The starting design is a 68-residue minibinder of three helices, set against a peptidyl-prolyl cis-trans isomerase from Trypanosoma.

Target sequence: MSVVISTSLGSLLINLRFVDCPKASFNFLALCASSYYDGCRFHRLVPETFVLTGDPTGTGKGGESVFVHHQDIKQRYFEDEGMGNALHDRRGVVSMAHKGNKPDTNASQFFILFKPCPSLDSKHTAFGVVDFGWNDGESERTLKRVEELEADGSYNVLDVEARILSTTVLYNPFAEGHIKLNV

Starting binder sequence: SIPLEIAYKLLEKGYKISEENLQAIIQFVEEAKKSGKISPETVKLLEDLAKVFAALYILQEYEKMAKQ

Computed backbone of the complex, before any changes:
Amino acid sequence: MSVVISTSLGSLLINLRFVDCPKASFNFLALCASSYYDGCRFHRLVPETFVLTGDPTGTGKGGESVFVHHQDIKQRYFEDEGMGNALHDRRGVVSMAHKGNKPDTNASQFFILFKPCPSLDSKHTAFGVVDFGWNDGESERTLKRVEELEADGSYNVLDVEARILSTTVLYNPFAEGHIKLNV
Amino acid sequence: SIPLEIAYKLLEKGYKISEENLQAIIQFVEEAKKSGKISPETVKLLEDLAKVFAALYILQEYEKMAKQ
């Protein structure tokens, strides 16, 4: 399972860790599939570390999970997943933001790592990884442009036009860079 | 139905879904079931939400046919 994020700076393909992080992966896929992230800014950037996005309000305080639309649970937030298996071990890891540094506060906001950040392991849900080989290296070029965005002293991204434009959900075992059908 | 009632609210909020994206959601749930590694409770949660997005797609198609 993969999603293409089209941004004002280019496109990224993200491969989802659906076995280790089934709720986080489904949440991301469903929000992408329903155009929830369209127009979301890259609103915070910590130089050389990560970029934050996925808040439709652009304030850093907004966003809700897809599970708010479940008939019974109706939860804005959902629990952490992938503890011990889904690691923050490389550039391009995609992980869920928390509210107020509290566990089990996953909603819609996510960050993309520019470098390994193992201190986040067993705290944040690293549900995906950018595919740097996709489309002749388009993901890599895009992430480099995102990394070059300027932020102020409070890490707010200055370019208000740096945003997600659209998202495309892909299901194709061969598109994930694997020949998985023979296993 | 409850999925249809929820889908009406999503449509009012401006949510959109293509046939291709709906199929990807359905396939995600099927792969989750086939894996055998995801709890039945979690699979049920995902199935319930897939029905909501299926209903949203149906409402969108109905609305397109009704437009002038």

The binder's first helix lies beside target His69 and Gln71. Its second covers a largely hydrophobic patch including target Phe18, Phe26, Leu29 and Ala33, and its third reaches across target Phe26, Phe67 and His70. Every structure and effect on binding described here comes from computer prediction, with nothing measured.

## Variant 1

What do L10P, K13N and E31N do? Binder Leu10 rests on target His69, Lys13 grazes target Glu64 and His69, and Glu31 meets target Phe18 and hydrogen-bonds to Tyr171.

Prediction: The variant ranks far lower, with no reliable placement on the target. Proline may disrupt the first helix, though its effect is not isolated.

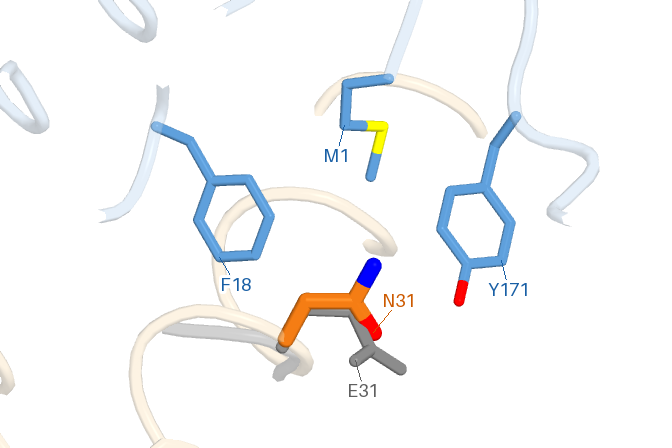
E31N overlaid on the earlier pose, with the old side chain gray, the new one orange, and target Met1, Phe18 and Tyr171 blue. The close-ups each come from a single predicted structure, whose polar contacts are dashed; only those that persist from model to model count as bonds in the text.

## Variant 2

How does F28H fare? Binder Phe28, in the second helix, sits among target Met1, Phe18, Ser25, Phe26 and Leu29.

Prediction: It is predicted to impair binding greatly. Histidine keeps target Phe18, Phe26 and Leu29 but loses the others. A smaller, polar ring probably suits this greasy patch poorly.

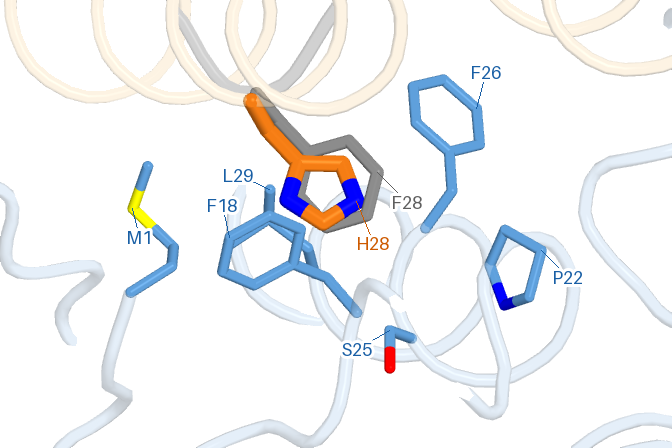
F28H with target Phe18, Phe26 and Leu29.

## Variant 3

What about S35E, L45M and V52L? Binder Ser35 has no lasting contact, Leu45 lies against target Lys23, Phe67, His70 and Ile73, and Val52 skims target His69.

Prediction: This variant ranks higher, and all three substitutions carry forward. Glu35 reaches target Val19, Leu52 settles against target His69, and Met45 keeps the old partners except target His70. The added reach may outweigh contacts lost elsewhere, but no single substitution can take the credit.

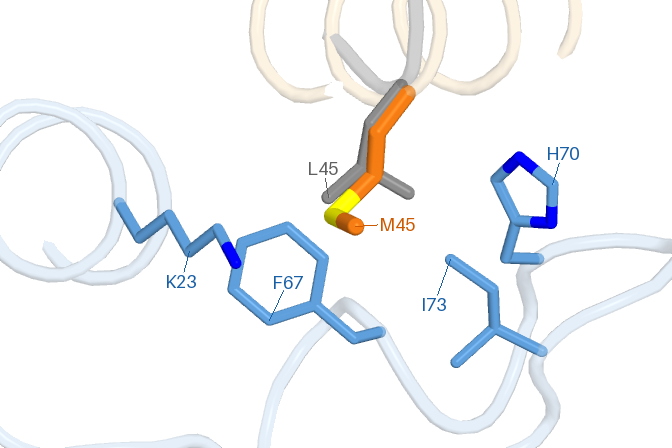
L45M with target Lys23, Phe67, His70 and Ile73.

## Variant 4

What follows from I2V and I25A? Binder Ile2 brushes target Gln71, while Ile25 presses on target Phe26, Ala30 and Ala33.

Prediction: The pair ranks worse than the best design so far. Val2 remains marginal, and Ala25 only grazes target Phe26 and Leu29. Lost hydrophobic packing beneath the second helix is the likelier cause.

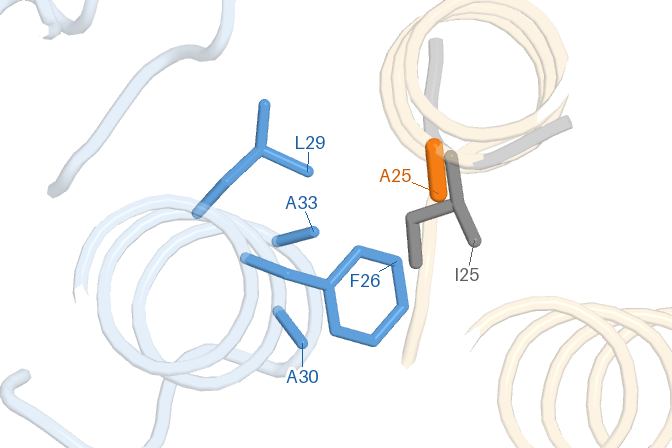
I25A with target Phe26, Leu29, Ala30 and Ala33.

## Variant 5

How does F28L compare? It replaces the binder ring that spans target Met1, Phe18, Ser25, Phe26 and Leu29.

Prediction: Leucine comes out behind. It loses target Met1 and Ser25, and binder Glu31 leaves target Phe18. Hydrophobicity alone seems insufficient without phenylalanine's broad face.

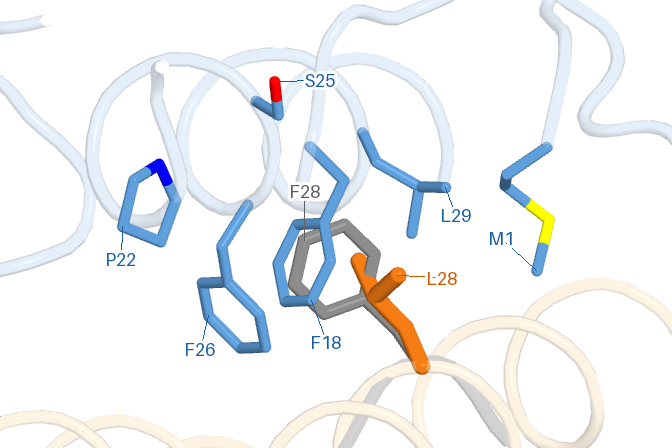
F28L with target Met1, Phe18, Ser25, Phe26 and Leu29.

## Variant 6

What does L46F do? Binder Leu46, in the third helix, touches target Phe26 and Phe67.

Prediction: It is predicted to improve binding and is kept. Phe46 holds both aromatic partners and adds target Pro22 and Lys23, probably filling the space more fully. Elsewhere, binder Lys13 forms a salt bridge with target Glu64.

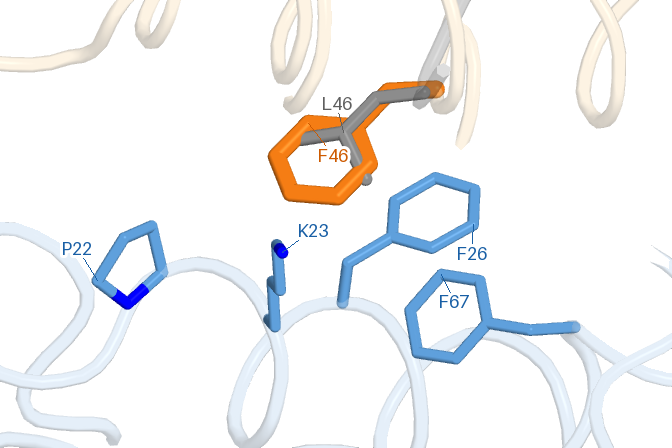
L46F with target Pro22, Lys23, Phe26 and Phe67.

## Variant 7

What happens with K16Q and L49Q? Binder Lys16 shares a backbone hydrogen bond with target Ser34, and Leu49 nestles against target Phe26, Phe67 and His70.

Prediction: The variant ranks much worse. The backbone bond survives, while Gln49 touches target Phe26 and Val66 but leaves Phe67 and His70. Burying a polar amide among hydrophobic groups is plausibly the main cost.

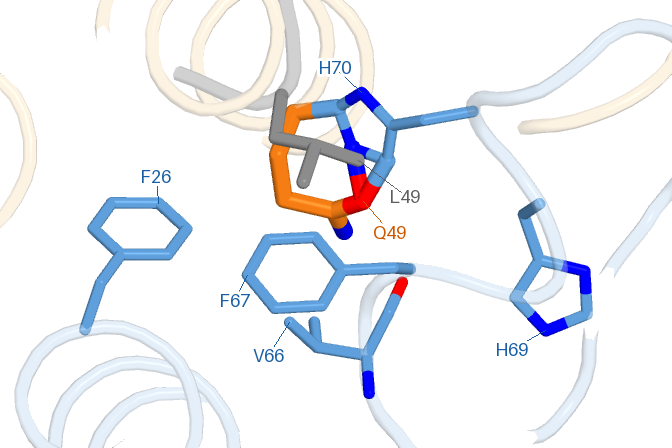
L49Q with target Phe26, Val66, Phe67 and His70.

## Variant 8

What is the effect of L10N, where binder Leu10 leans on target His69?

Prediction: It is predicted to diminish binding sharply. Asn10 keeps that contact and even adds a hydrogen bond, but binder Lys16, Ile17 and Ile25 lose their respective holds on target Ser34, Ala33 and Ala30. A longer nonpolar side chain may help seat this whole region.

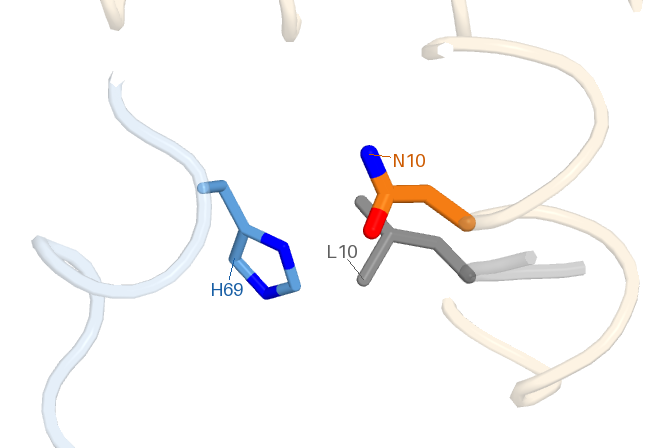
L10N with target His69.

## Variant 9

How do F28H, V29A and E31L fare together? Binder Phe28 occupies the patch around target Phe18 and Phe26, Val29 skims target Phe26, and Glu31 contacts target Phe18.

Prediction: They rank lower. His28 retains the phenylalanine's partners this time, Leu31 still meets target Phe18, and Ala29 has no stable contact. These contacts explain little, though histidine's polarity may again matter.

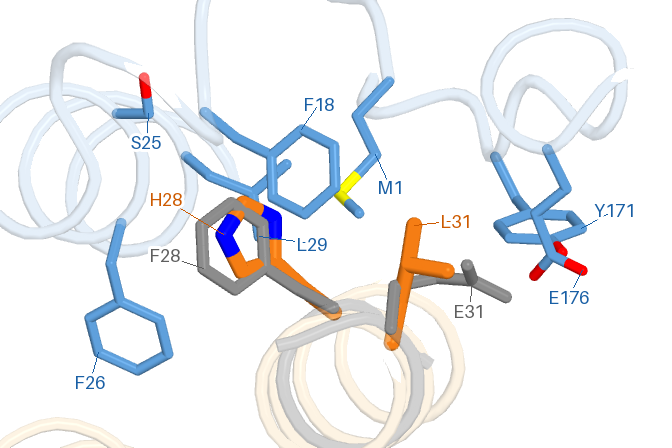
F28H and E31L with target Phe18, Phe26, Leu29 and Tyr171.

## Variant 10

What comes of L10M and N21F? Binder Leu10 touches target His69, while Asn21 contacts target Ala33 and Val169 and hydrogen-bonds to the Ala33 backbone.

Prediction: The pair comes out ahead, and both join the best design so far. Met10 stays on target His69. Phe21 gives up the hydrogen bond but spreads across target Leu29, Cys32, Ala33, Thr167, Thr168 and Val169. That wider coverage probably helps, although neither substitution is tested alone. Elsewhere, binder Gln23 gains target His178, while binder Lys13 loses its salt bridge and Tyr15 its hydrogen bond to target His69.

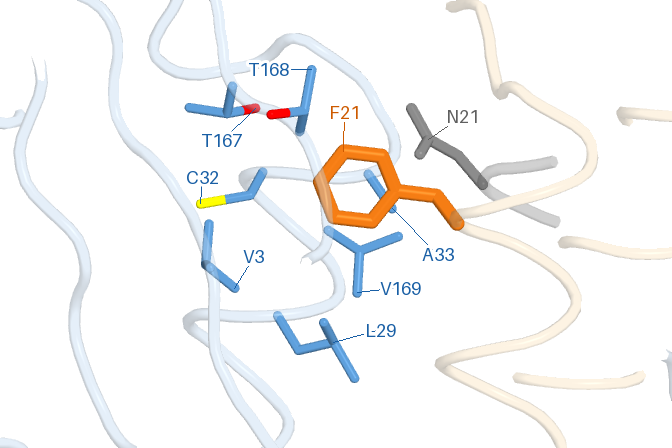
N21F with target Leu29, Cys32, Ala33 and Thr167 to Val169.

## Variant 11

What about K16Q with L49F? Binder Lys16 now only brushes target Ala33 to Ser35, and Leu49 contacts target Phe26, Phe67, His69 and His70.

Prediction: This variant ranks far lower. Phe49 keeps those partners and adds target Val66, but binder Phe46 loses target Phe67 and binder Ile25 loses target Ala30. The larger ring may crowd neighbouring packing.

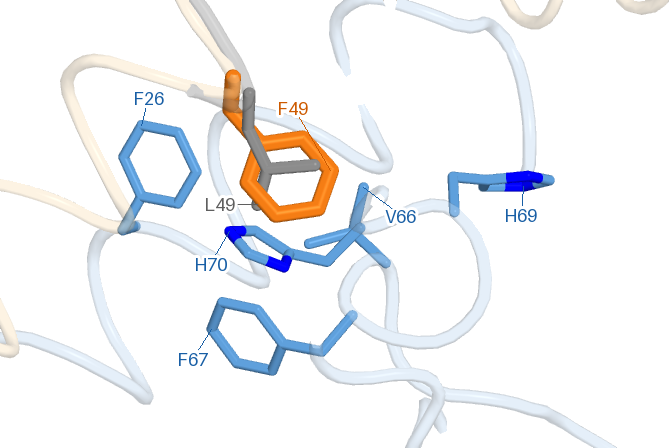
L49F with target Phe26, Val66, Phe67, His69 and His70.

## Variant 12

How does Y15S fare? Binder Tyr15, in the loop after the first helix, lies against target Ser34 and His69.

Prediction: It is predicted to impair binding. Serine makes only glancing contact with target Ser34 and appears too short to bridge across to His69.

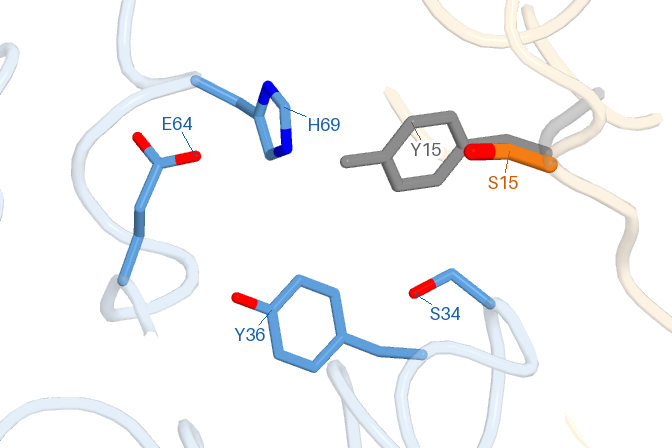
Y15S with target Ser34, Tyr36, Glu64 and His69.

## Variant 13

What do F46Y and L49Y do? Both binder positions touch target Phe26 and Phe67, with Phe46 also on target Pro22 and Lys23, and Leu49 on target His69 and His70.

Prediction: The variant comes out far behind, and its position on the target is uncertain. Extra bulk and hydroxyl groups may be hard to accommodate in this shared hydrophobic space.

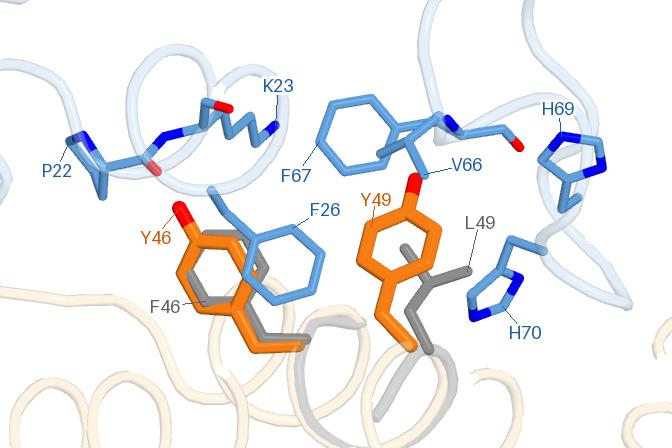
F46Y and L49Y overlaid on the earlier pose, with target Pro22, Phe26, Phe67 and His70.

## Variant 14

What happens with I2Q, P3T and F21T? Binder Ile2 and Pro3 graze target Gln71, while Phe21 stretches from target Leu29, Cys32 and Ala33 to the strand bearing Val169.

Prediction: The combination ranks worse. Gln2 rests on target Gln71, and Thr21 restores the hydrogen bond to the target Ala33 backbone but loses the ring's other partners. This suggests that broad packing is worth more here than that bond.

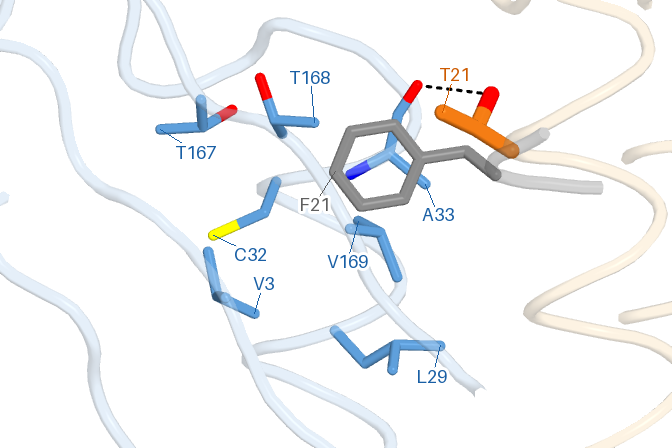
F21T with target Leu29, Cys32, Ala33 and Val169.

## Variant 15

How do I17S, Q23S and I58N compare? Binder Ile17 touches target Ala33, Gln23 hydrogen-bonds to target His178, and Ile58 meets target Val183.

Prediction: They rank much lower, without a dependable bound arrangement. Making both isoleucines polar could weaken the interface or the binder's fold, but the cause is unresolved.

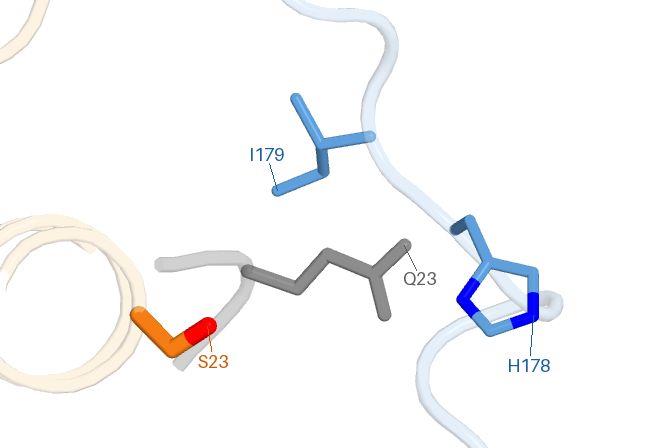
Q23S overlaid on the earlier pose, with target His178 and Ile179.

## Variant 16

What follows from Y15H, I17K and A32R? Binder Tyr15 contacts target Ser34 and His69, Ile17 sits on target Ala33, and Ala32 skims target Phe18.

Prediction: The set is predicted to diminish binding greatly, and no trustworthy placement emerges. New charges beside nonpolar surfaces are a possible reason.

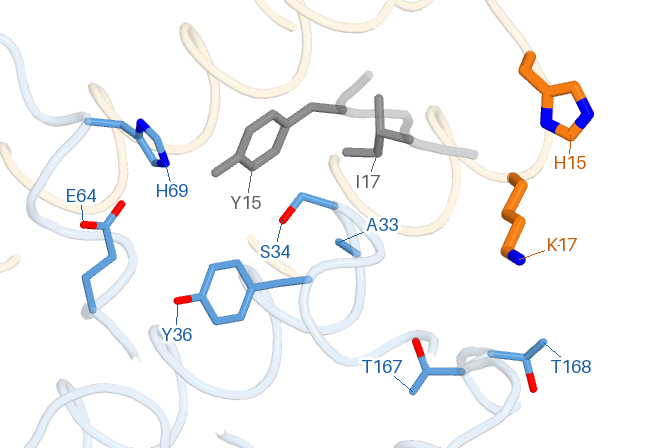
Y15H and I17K overlaid on the earlier pose, with target Ala33, Ser34 and His69.

## Variant 17

What about M10T, Y15R and F28Y? Binder Met10 and Tyr15 share target His69, and Phe28 covers the patch around target Phe18, Phe26 and Leu29.

Prediction: This variant ranks far worse and cannot be positioned reliably. Each substitution adds polarity at a position already sensitive to change, so any could contribute.

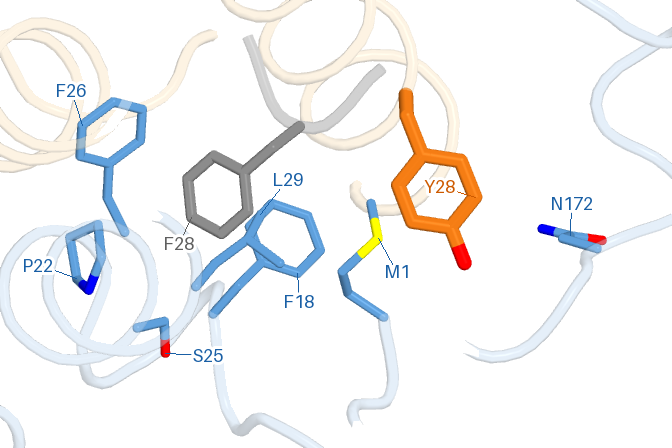
F28Y overlaid on the earlier pose, with target Phe18, Phe26 and Leu29.

## Variant 18

How do S18W and I25L fare? Binder Ser18 lightly touches target Ala33, and Ile25 fits against target Phe26, Leu29 and Ala30.

Prediction: The pair comes out far behind, and the binder shifts on the target. Trp18 finds no lasting partner, Leu25 merely grazes target Met1, and binder Phe53 loses target Ala30. Either tryptophan's bulk or leucine's different branching could be responsible.

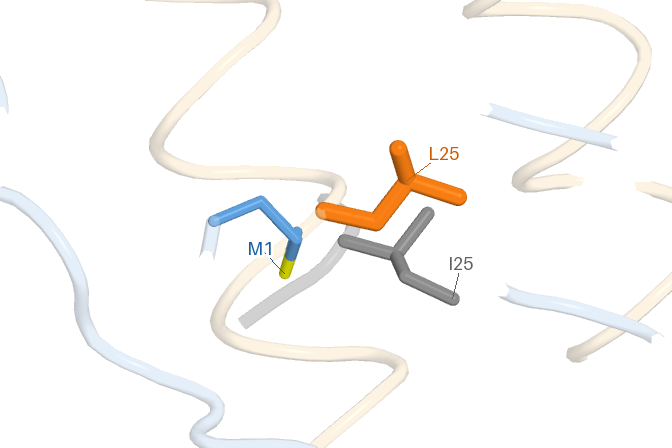
I25L with target Met1, the earlier binder overlaid on the new pose.

## What this target wants

The best design overall is variant 10, which carries L10M, N21F, S35E, L45M, L46F and V52L. It ranks far higher than the start, and its interface is predicted with confidence.

Final binder sequence: SIPLEIAYKMLEKGYKISEEFLQAIIQFVEEAKKEGKISPETVKMFEDLAKLFAALYILQEYEKMAKQ

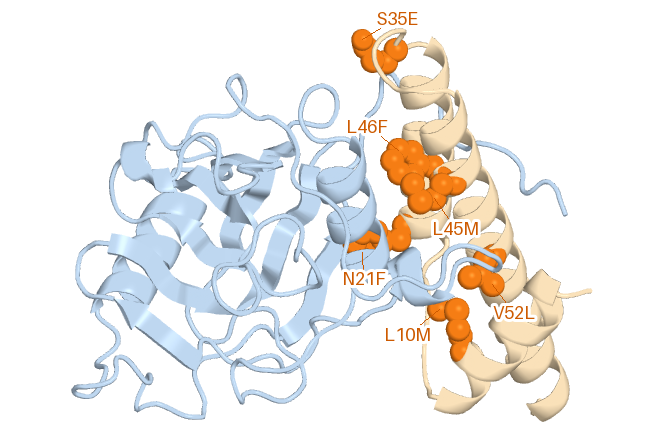
The final complex, with the target pale blue, the binder pale orange and side chains that differ from the start as orange spheres.

The predictions favor a closely fitted hydrophobic face around target Phe26, built from binder Ile25, Phe28, Phe46 and Leu49. Single substitutions support phenylalanine over leucine at both 28 and 46. Combined substitutions suggest keeping branched isoleucine at 25, medium-sized leucine at 49, and a broad ring at 21 that reaches the target strand around Val169.

Beside target His69, the predictions favor leucine or methionine at binder position 10 and tyrosine at 15. The evidence for keeping binder Ile17 on target Ala33 is less direct, and binder Glu35, Met45 and Leu52 are supported only as a group.

They disfavor shrinking the central side chains or making them polar, placing an aromatic ring at binder position 49, and trading nonpolar packing for a lone hydrogen bond.